Side-chain replacements in a nanobody designed against a plasmid maintenance system killer protein

The target was a bacterial plasmid maintenance system killer protein, with the sequence: MIRSFNCKETQKIFNRLFSKKLPQDIQMKARQKLLLADAAADITDLRIPPGNRLEELKDDRKGQHSIRINAQWRICFTREYGNPYDVEITDYH

The starting nanobody, numbered sequentially rather than by an antibody scheme, was: ELQLVESGGGLVQAGGSLTVSCAASGRTVRVSPYAWSRQAPGKERELVAGILTSGRTVYADTVKGRFTISRDNAKNTLYLQMNSLKPEDTAMYYCAAELPRVDNPGKEEGYWGQGTQVTVSG

Predicted structure:
Amino acid sequence: MIRSFNCKETQKIFNRLFSKKLPQDIQMKARQKLLLADAAADITDLRIPPGNRLEELKDDRKGQHSIRINAQWRICFTREYGNPYDVEITDYH
Amino acid sequence: ELQLVESGGGLVQAGGSLTVSCAASGRTVRVSPYAWSRQAPGKERELVAGILTSGRTVYADTVKGRFTISRDNAKNTLYLQMNSLKPEDTAMYYCAAELPRVDNPGKEEGYWGQGTQVTVSG
């Protein structure tokens, strides 16, 4: 289950609150993906559906994983003991 | 060769119920976690429901409490029971399968069925 968020806007969306700072058209899909990350028992659960494009990030984000919301936006997080930490909706183009 | 065939779609009145199914066939098909997605005209494909490796289920907010995903491992078939249908549920419904990875871990290889149309009138 998600243990921490790296930004308040991501936490708001997870809790069914609207964010004025993030694009409106991504917020419903973003929350669906956050619920998936919260429920996942194994990192491979995040490959469902295939459009998530689960990957381990490199360089300045080494140690993080990401899943896609769309072509521009991703959810990034680290994972410790099966739990996501520092969860953040990120502009990643 | 893997084939995913959705079936059970059709026209149904608002408030009605419908079950769609996804049969996987082929010599190399393995039982794997499956998901249902849908795409309405002019919209992006969205996740509807999934079964995780733990057996836990996940649902989109717009269908939670109305839809139930299930899997019959003996038949290699995924089901989606849809109750209390609304016109907003009108979409092409697709199932997805995860296949064993090929030797290129940087690529995702998902399989989608051809879809089954669900139309809710009223």

All structures and effects described here were computed, and none was measured by experiment.

The first step placed p.Leu52Glu on the binder, and predicted affinity decreased relative to the starting design. Leu52, in CDR2, had rested against Leu36, Ala39 and Asp45 of the target, whereas the glutamate variant could not be positioned reliably. A carboxylate was probably ill suited to a site made of two nonpolar side chains and another acid. Leucine was retained.

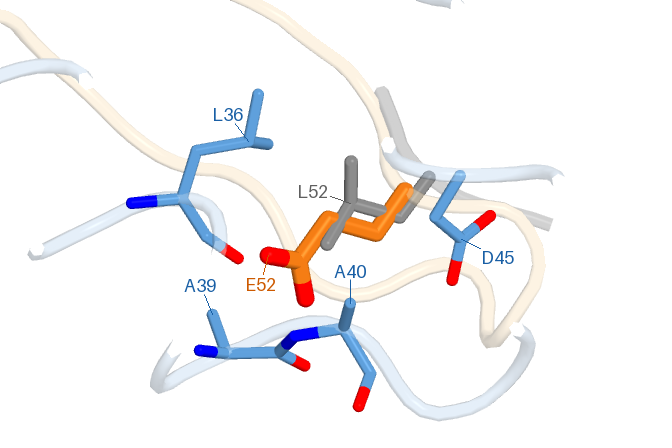
Binder p.Leu52Glu laid onto the earlier design's pose, with the old side chain in gray, the new one in orange and target Leu36, Ala39, Ala40 and Asp45 in blue. Only one of the repeated predictions is pictured each time, with dashes for its possible hydrogen bonds; only those that persist from model to model count as bonds in the text.

The binder was next altered by p.Glu108Tyr, and its modelled grip on the target was greatly tightened. In CDR3, Glu108 had lain against target Arg53; the tyrosine lay against Thr44 and Arg47 instead. An aromatic ring offers a broad face to an arginine side chain and to the methyl group of threonine, which may explain the gain in this setting. This variant became the running best.

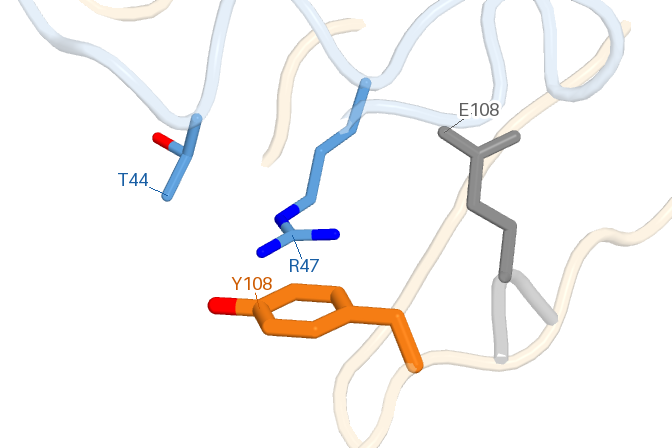
Binder p.Glu108Tyr with target Thr44 and Arg47, the old binder laid onto the new pose.

Carrying p.Tyr108Gln, the binder was impaired in predicted binding in relation to the running best. Glutamine still reached target Arg47 but not Thr44, and the salt bridge from binder Glu98 to Arg47 disappeared. The ring may therefore have helped to hold the arginine where Glu98 could pair with it. Tyr108 stayed.

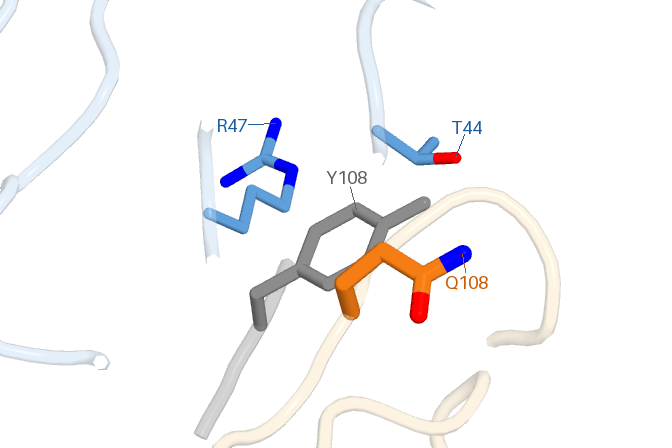
Binder p.Tyr108Gln with target Thr44 and Arg47.

Introducing p.Thr28Ser + p.Tyr108Glu gave a decline in computed binding, and neither was kept. Binder position 28, in CDR1, made no lasting contact with either side chain. Glu108 behaved much as glutamine had, touching target Arg47 but not Thr44, and binder Glu98 again lost its salt bridge. This pointed to position 108, although the two replacements were not separated.

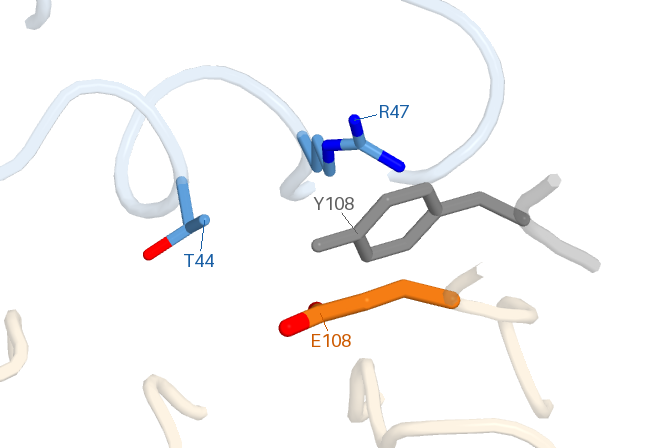
Binder p.Tyr108Glu with target Thr44 and Arg47.

Variant p.Ala35Pro was predicted to be strongly affinity-lowering and was set aside. Ala35, in CDR1, had sat against target Ile48. Proline touched both Ile48 and Pro49, and binder Glu98 also gained contact with Ile48, so the contacts did not explain the loss. Proline lacks a backbone amide hydrogen and restricts the chain, and it may have strained the binder locally.

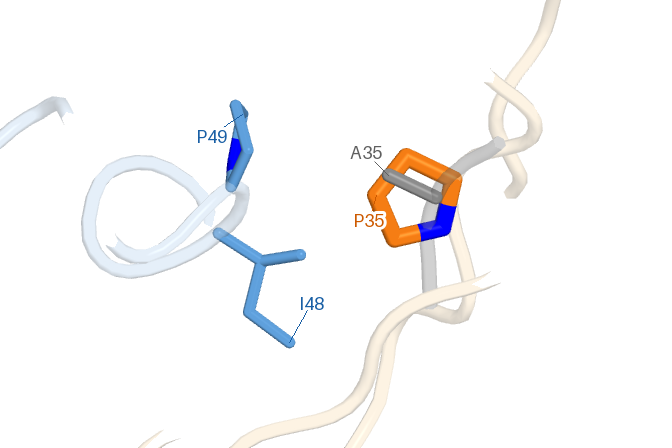
Binder p.Ala35Pro with target Ile48 and Pro49.

With p.Tyr108Trp on the binder, predicted affinity roughly matched that of the running best. Tryptophan covered target Thr44 and Arg47 as tyrosine had, suggesting that either aromatic ring could serve. Elsewhere, binder Thr53 came against target Asp42, while binder Arg56 lost its hydrogen bond to the backbone of target Ala39. With no net advantage, tyrosine was carried forward.

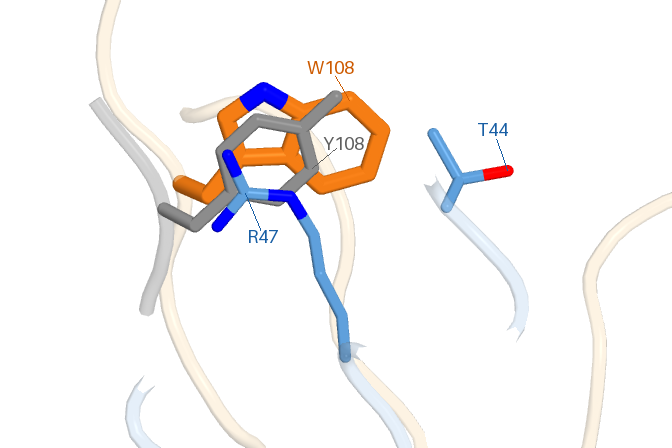
Binder p.Tyr108Trp with target Thr44 and Arg47.

The next step altered the binder by p.Pro33Gly, which greatly loosened its computed grip. Pro33, in CDR1, had fitted against target Asp45 and Ile48, but glycine only grazed Ile48. Binder Ala35, Thr53 and Arg56 also lost their packing against target Ile48, Asp45 and Ala39, respectively, and binder Lys64 came near the similarly charged target Arg16. Proline, which was retained, probably supplied both a compact nonpolar surface and the rigidity to keep its neighbours seated.

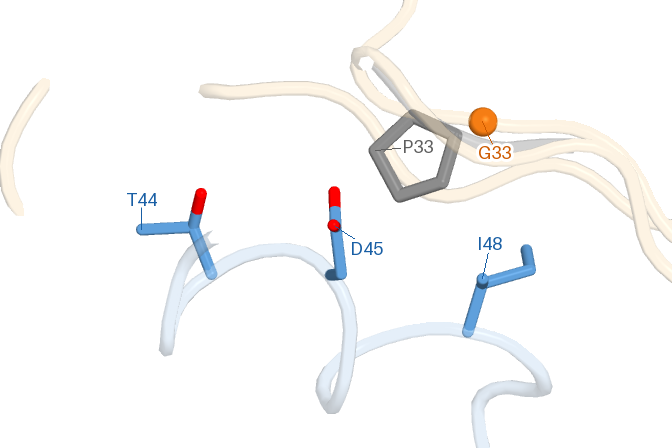
Binder p.Pro33Gly with target Thr44, Asp45 and Ile48.

Carrying p.Glu98Asp, the binder was essentially unchanged in predicted binding. Although shorter by one methylene group, aspartate at this CDR3 position preserved both the packing and the salt bridge with target Arg47, perhaps because the flexible arginine could adjust. The running best kept Glu98.

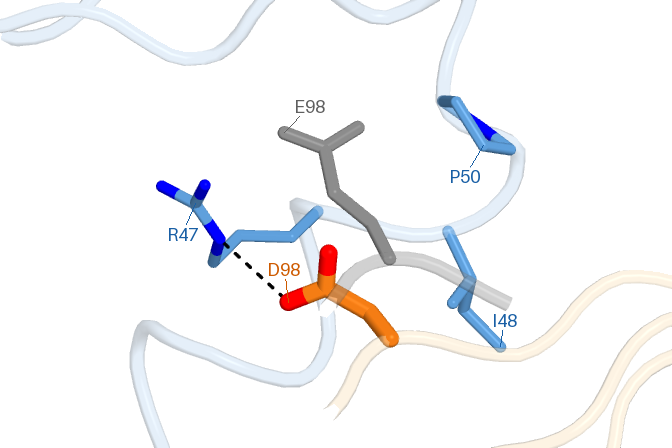
Binder p.Glu98Asp with target Arg47, Ile48 and Pro50.

Introducing p.Ala35Phe brought a steep decline in modelled binding. The methyl group of alanine had been accommodated next to target Ile48, but with phenylalanine no dependable arrangement of the complex emerged. The space was probably too tight for a phenyl ring, and alanine remained.

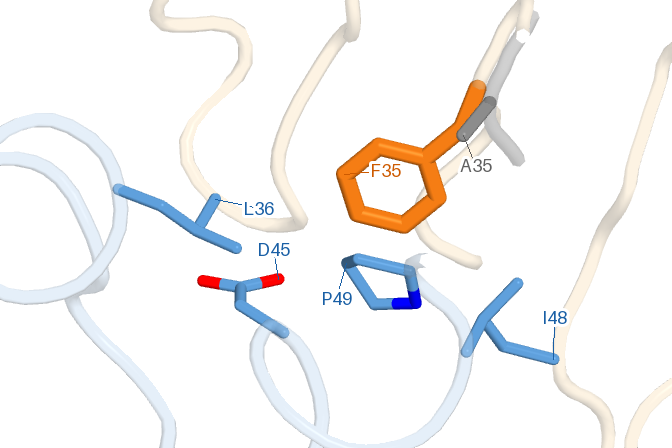
Binder p.Ala35Phe with target Leu36, Asp45, Ile48 and Pro49.

Variant p.Glu98Arg + p.Tyr108Arg was computed to be strongly affinity-lowering and was dropped. Binder Arg98 touched target Arg47 and Ile48, but put a positive charge beside Arg47 where a salt bridge had been. Arg108 kept none of the tyrosine's steady contacts. The binder shifted on the target, losing the packing of its Ala35 on Ile48 and its Ala96 on Pro50, along with the hydrogen bond from its Arg56 to Ala39. Charge repulsion and loss of the ring were both plausible causes, and their shares could not be resolved.

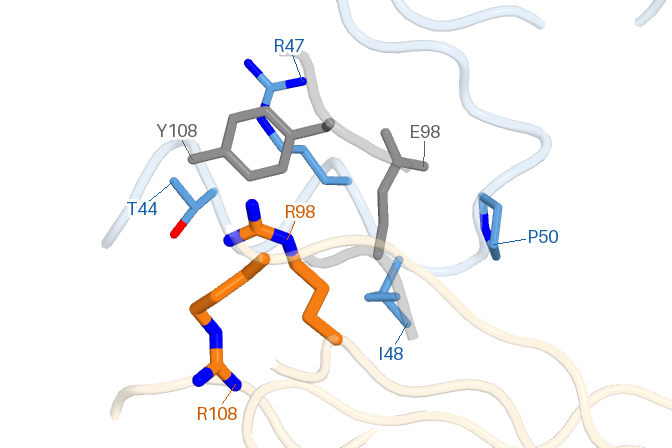
Binder p.Glu98Arg + p.Tyr108Arg with target Thr44, Arg47, Ile48 and Pro50.

With p.Tyr108Ile on the binder, predicted affinity decreased sharply relative to the running best. Isoleucine met target Arg47 but missed Thr44, while target Ile48 lost contact with binder Ala35 and gained it with binder Glu98. Hydrophobicity alone thus seemed insufficient, a short, branched side chain being a poor substitute for a flat ring. Tyr108 was kept.

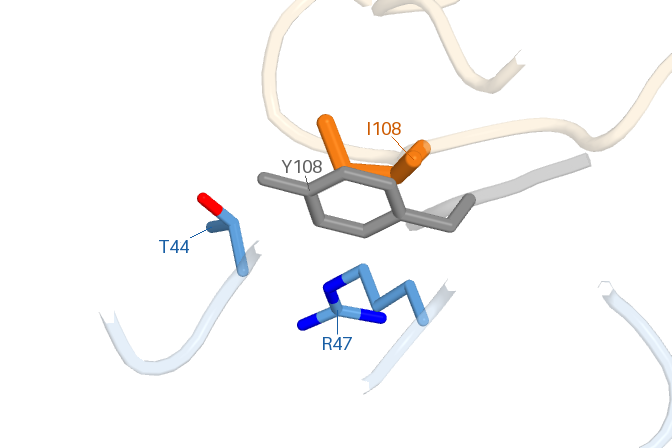
Binder p.Tyr108Ile with target Thr44 and Arg47.

The binder was then altered by p.Arg30Ser + p.Glu98Val, and its predicted grip was tightened. Position 30, in CDR1, had no stable contact before or after. Val98 gave up the salt bridge with target Arg47 but still lay against that residue and also reached Ile48. Nonpolar packing may have been worth more than an ion pair that required partly desolvating an acid, although a contribution from Ser30 could not be excluded. Both replacements entered the running best.

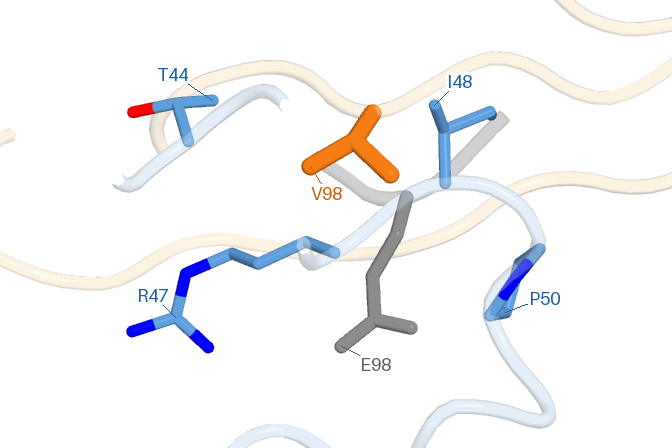
Binder p.Glu98Val with target Thr44, Arg47, Ile48 and Pro50.

Carrying p.Tyr34Met, the binder was improved in computed binding and became the new running best. Tyrosine and methionine at this CDR1 position each only brushed target Ile48, so the contacts offered no explanation. An indirect effect on the seating of the adjacent binder residues Pro33 and Ala35 was one possibility.

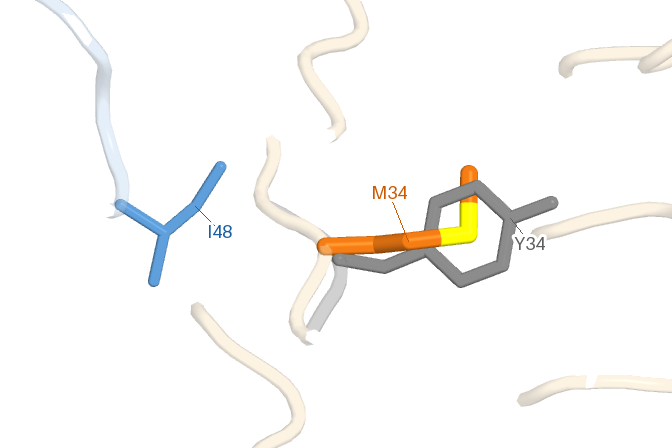
Binder p.Tyr34Met with target Ile48.

Introducing p.Leu52Lys gave a large decline in predicted binding. Whereas leucine had nestled among target Leu36, Ala39 and Asp45, the lysine variant had no trustworthy placement, despite the prospect of pairing with Asp45. Charges of both signs had now fared poorly here, suggesting that the site depended on nonpolar packing. Leu52 was retained.

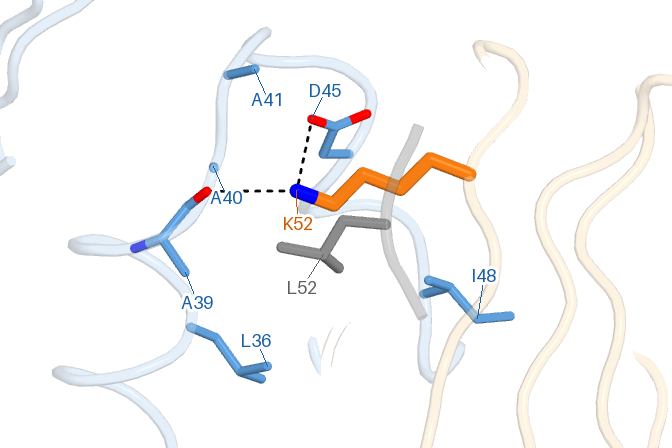
Binder p.Leu52Lys with target Leu36, Ala39, Ala40, Ala41, Asp45 and Ile48.

Variant p.Arg56Tyr was classed as affinity-lowering in the predictions. Arg56, in CDR2, had both leaned on target Ala39 and donated a hydrogen bond to its backbone. Tyrosine preserved only the packing, probably because its rigid ring could not aim a donor at the carbonyl as the flexible arginine did. Arginine stayed in place.

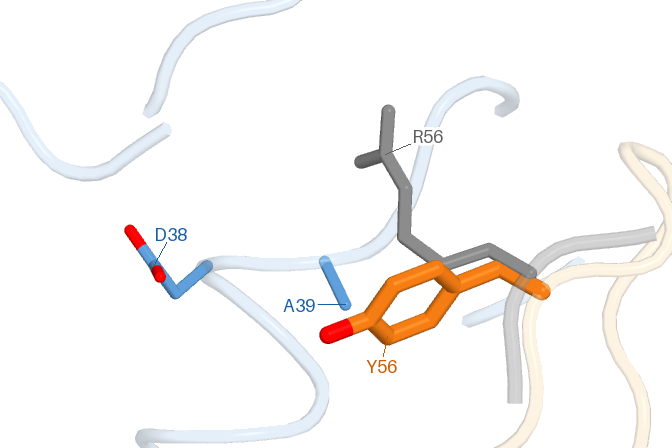
Binder p.Arg56Tyr with target Asp38 and Ala39.

With p.Asp103His on the binder, computed affinity was about equal to that of the running best. Neither side chain at this CDR3 position engaged the target consistently, which fitted the indifference to both charge and shape. The replacement was not adopted.

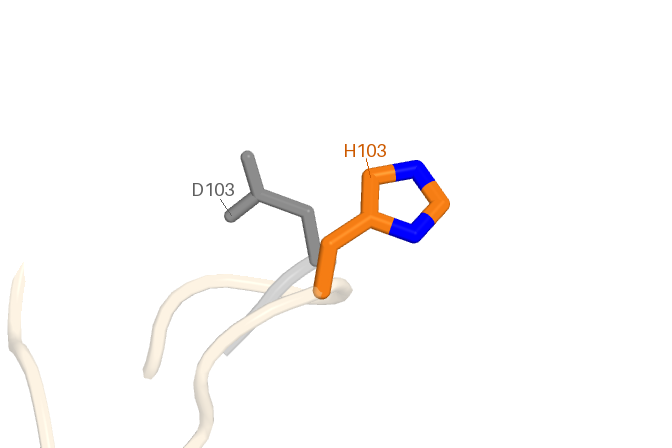
Binder p.Asp103His, with no target residue near enough to be drawn.

Another step altered the binder by p.Pro33Tyr, and its modelled grip was greatly loosened. The fit of proline against target Asp45 and Ile48 gave way to a complex whose geometry was uncertain. Taken with the glycine variant, this suggested a site needing a small, rigid residue, with little room for an aromatic one. Pro33 was kept.

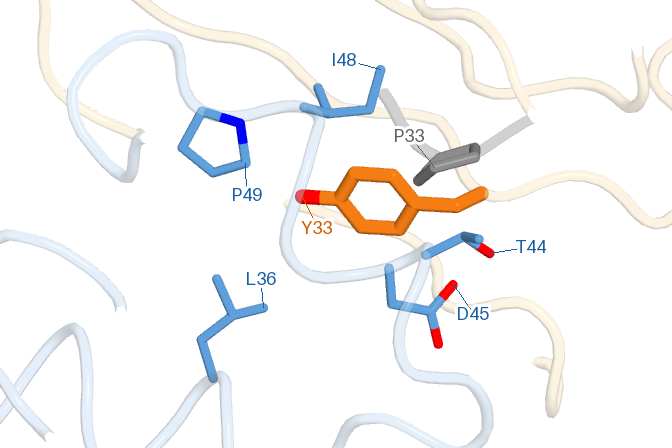
Binder p.Pro33Tyr with target Leu36, Thr44, Asp45, Ile48 and Pro49.

Carrying p.Val31Gly + p.Tyr108Glu, the binder was about unchanged in predicted binding, and the running best stood. Position 31, in CDR1, had no persistent contact in either form. Glu108 lay against target Thr44 and Arg47, as tyrosine had, and added a hydrogen bond to the former and a salt bridge to the latter. Glutamate had done worse here while binder position 98 was also acidic; with Val98, it may no longer have had a competitor for Arg47. This remained an inference, since Gly31 and the other intervening replacements could also have mattered.

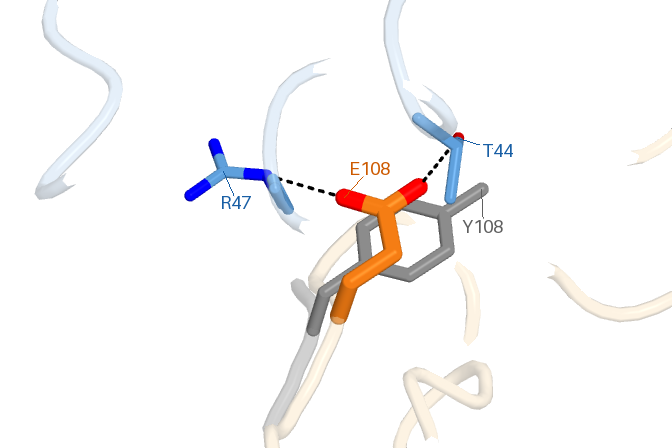
Binder p.Tyr108Glu with target Thr44 and Arg47.

The best design overall carried p.Arg30Ser + p.Tyr34Met + p.Glu98Val + p.Glu108Tyr. It had a confidently modelled interface and far better predicted binding than the start. Its sequence was: ELQLVESGGGLVQAGGSLTVSCAASGRTVSVSPMAWSRQAPGKERELVAGILTSGRTVYADTVKGRFTISRDNAKNTLYLQMNSLKPEDTAMYYCAAVLPRVDNPGKYEGYWGQGTQVTVSG

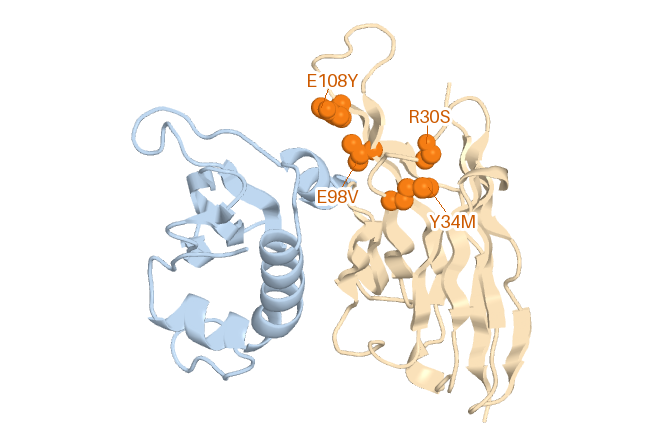
The whole final complex, with the target in pale blue, the binder in pale orange and the side chains that differ from the start as orange spheres.

Overall, the predictions favored a binder that covered target Leu36, Ala39 and the stretch from Thr44 to Pro50 with closely fitting, largely nonpolar side chains. On the binder, this meant compact Pro33 and Ala35 against target Ile48, hydrophobic Leu52 against Leu36, Ala39 and Asp45, and Arg56 as a donor to the backbone of Ala39. Target Thr44 and Arg47 were well served by an aromatic residue at binder position 108, although glutamate was comparable in a variant with Val98 and Gly31. Val98 was favored in company with Ser30, and Met34 for reasons that remained unclear. Further contacts came from binder positions that were never varied: Thr53 hydrogen-bonded to target Asp45, Val58 met Leu36, Ala96 met Pro50, Trp112 covered Pro49 and Pro50, and salt bridges joined Glu44 to target Lys29 and Asp61 to target Arg16 and Arg31. In the binder, the predictions argued against either charge at 52, glycine or a bulky ring at 33, proline or a bulky ring at 35, tyrosine at 56, glutamine or isoleucine at 108, and a pair of arginines at 98 and 108.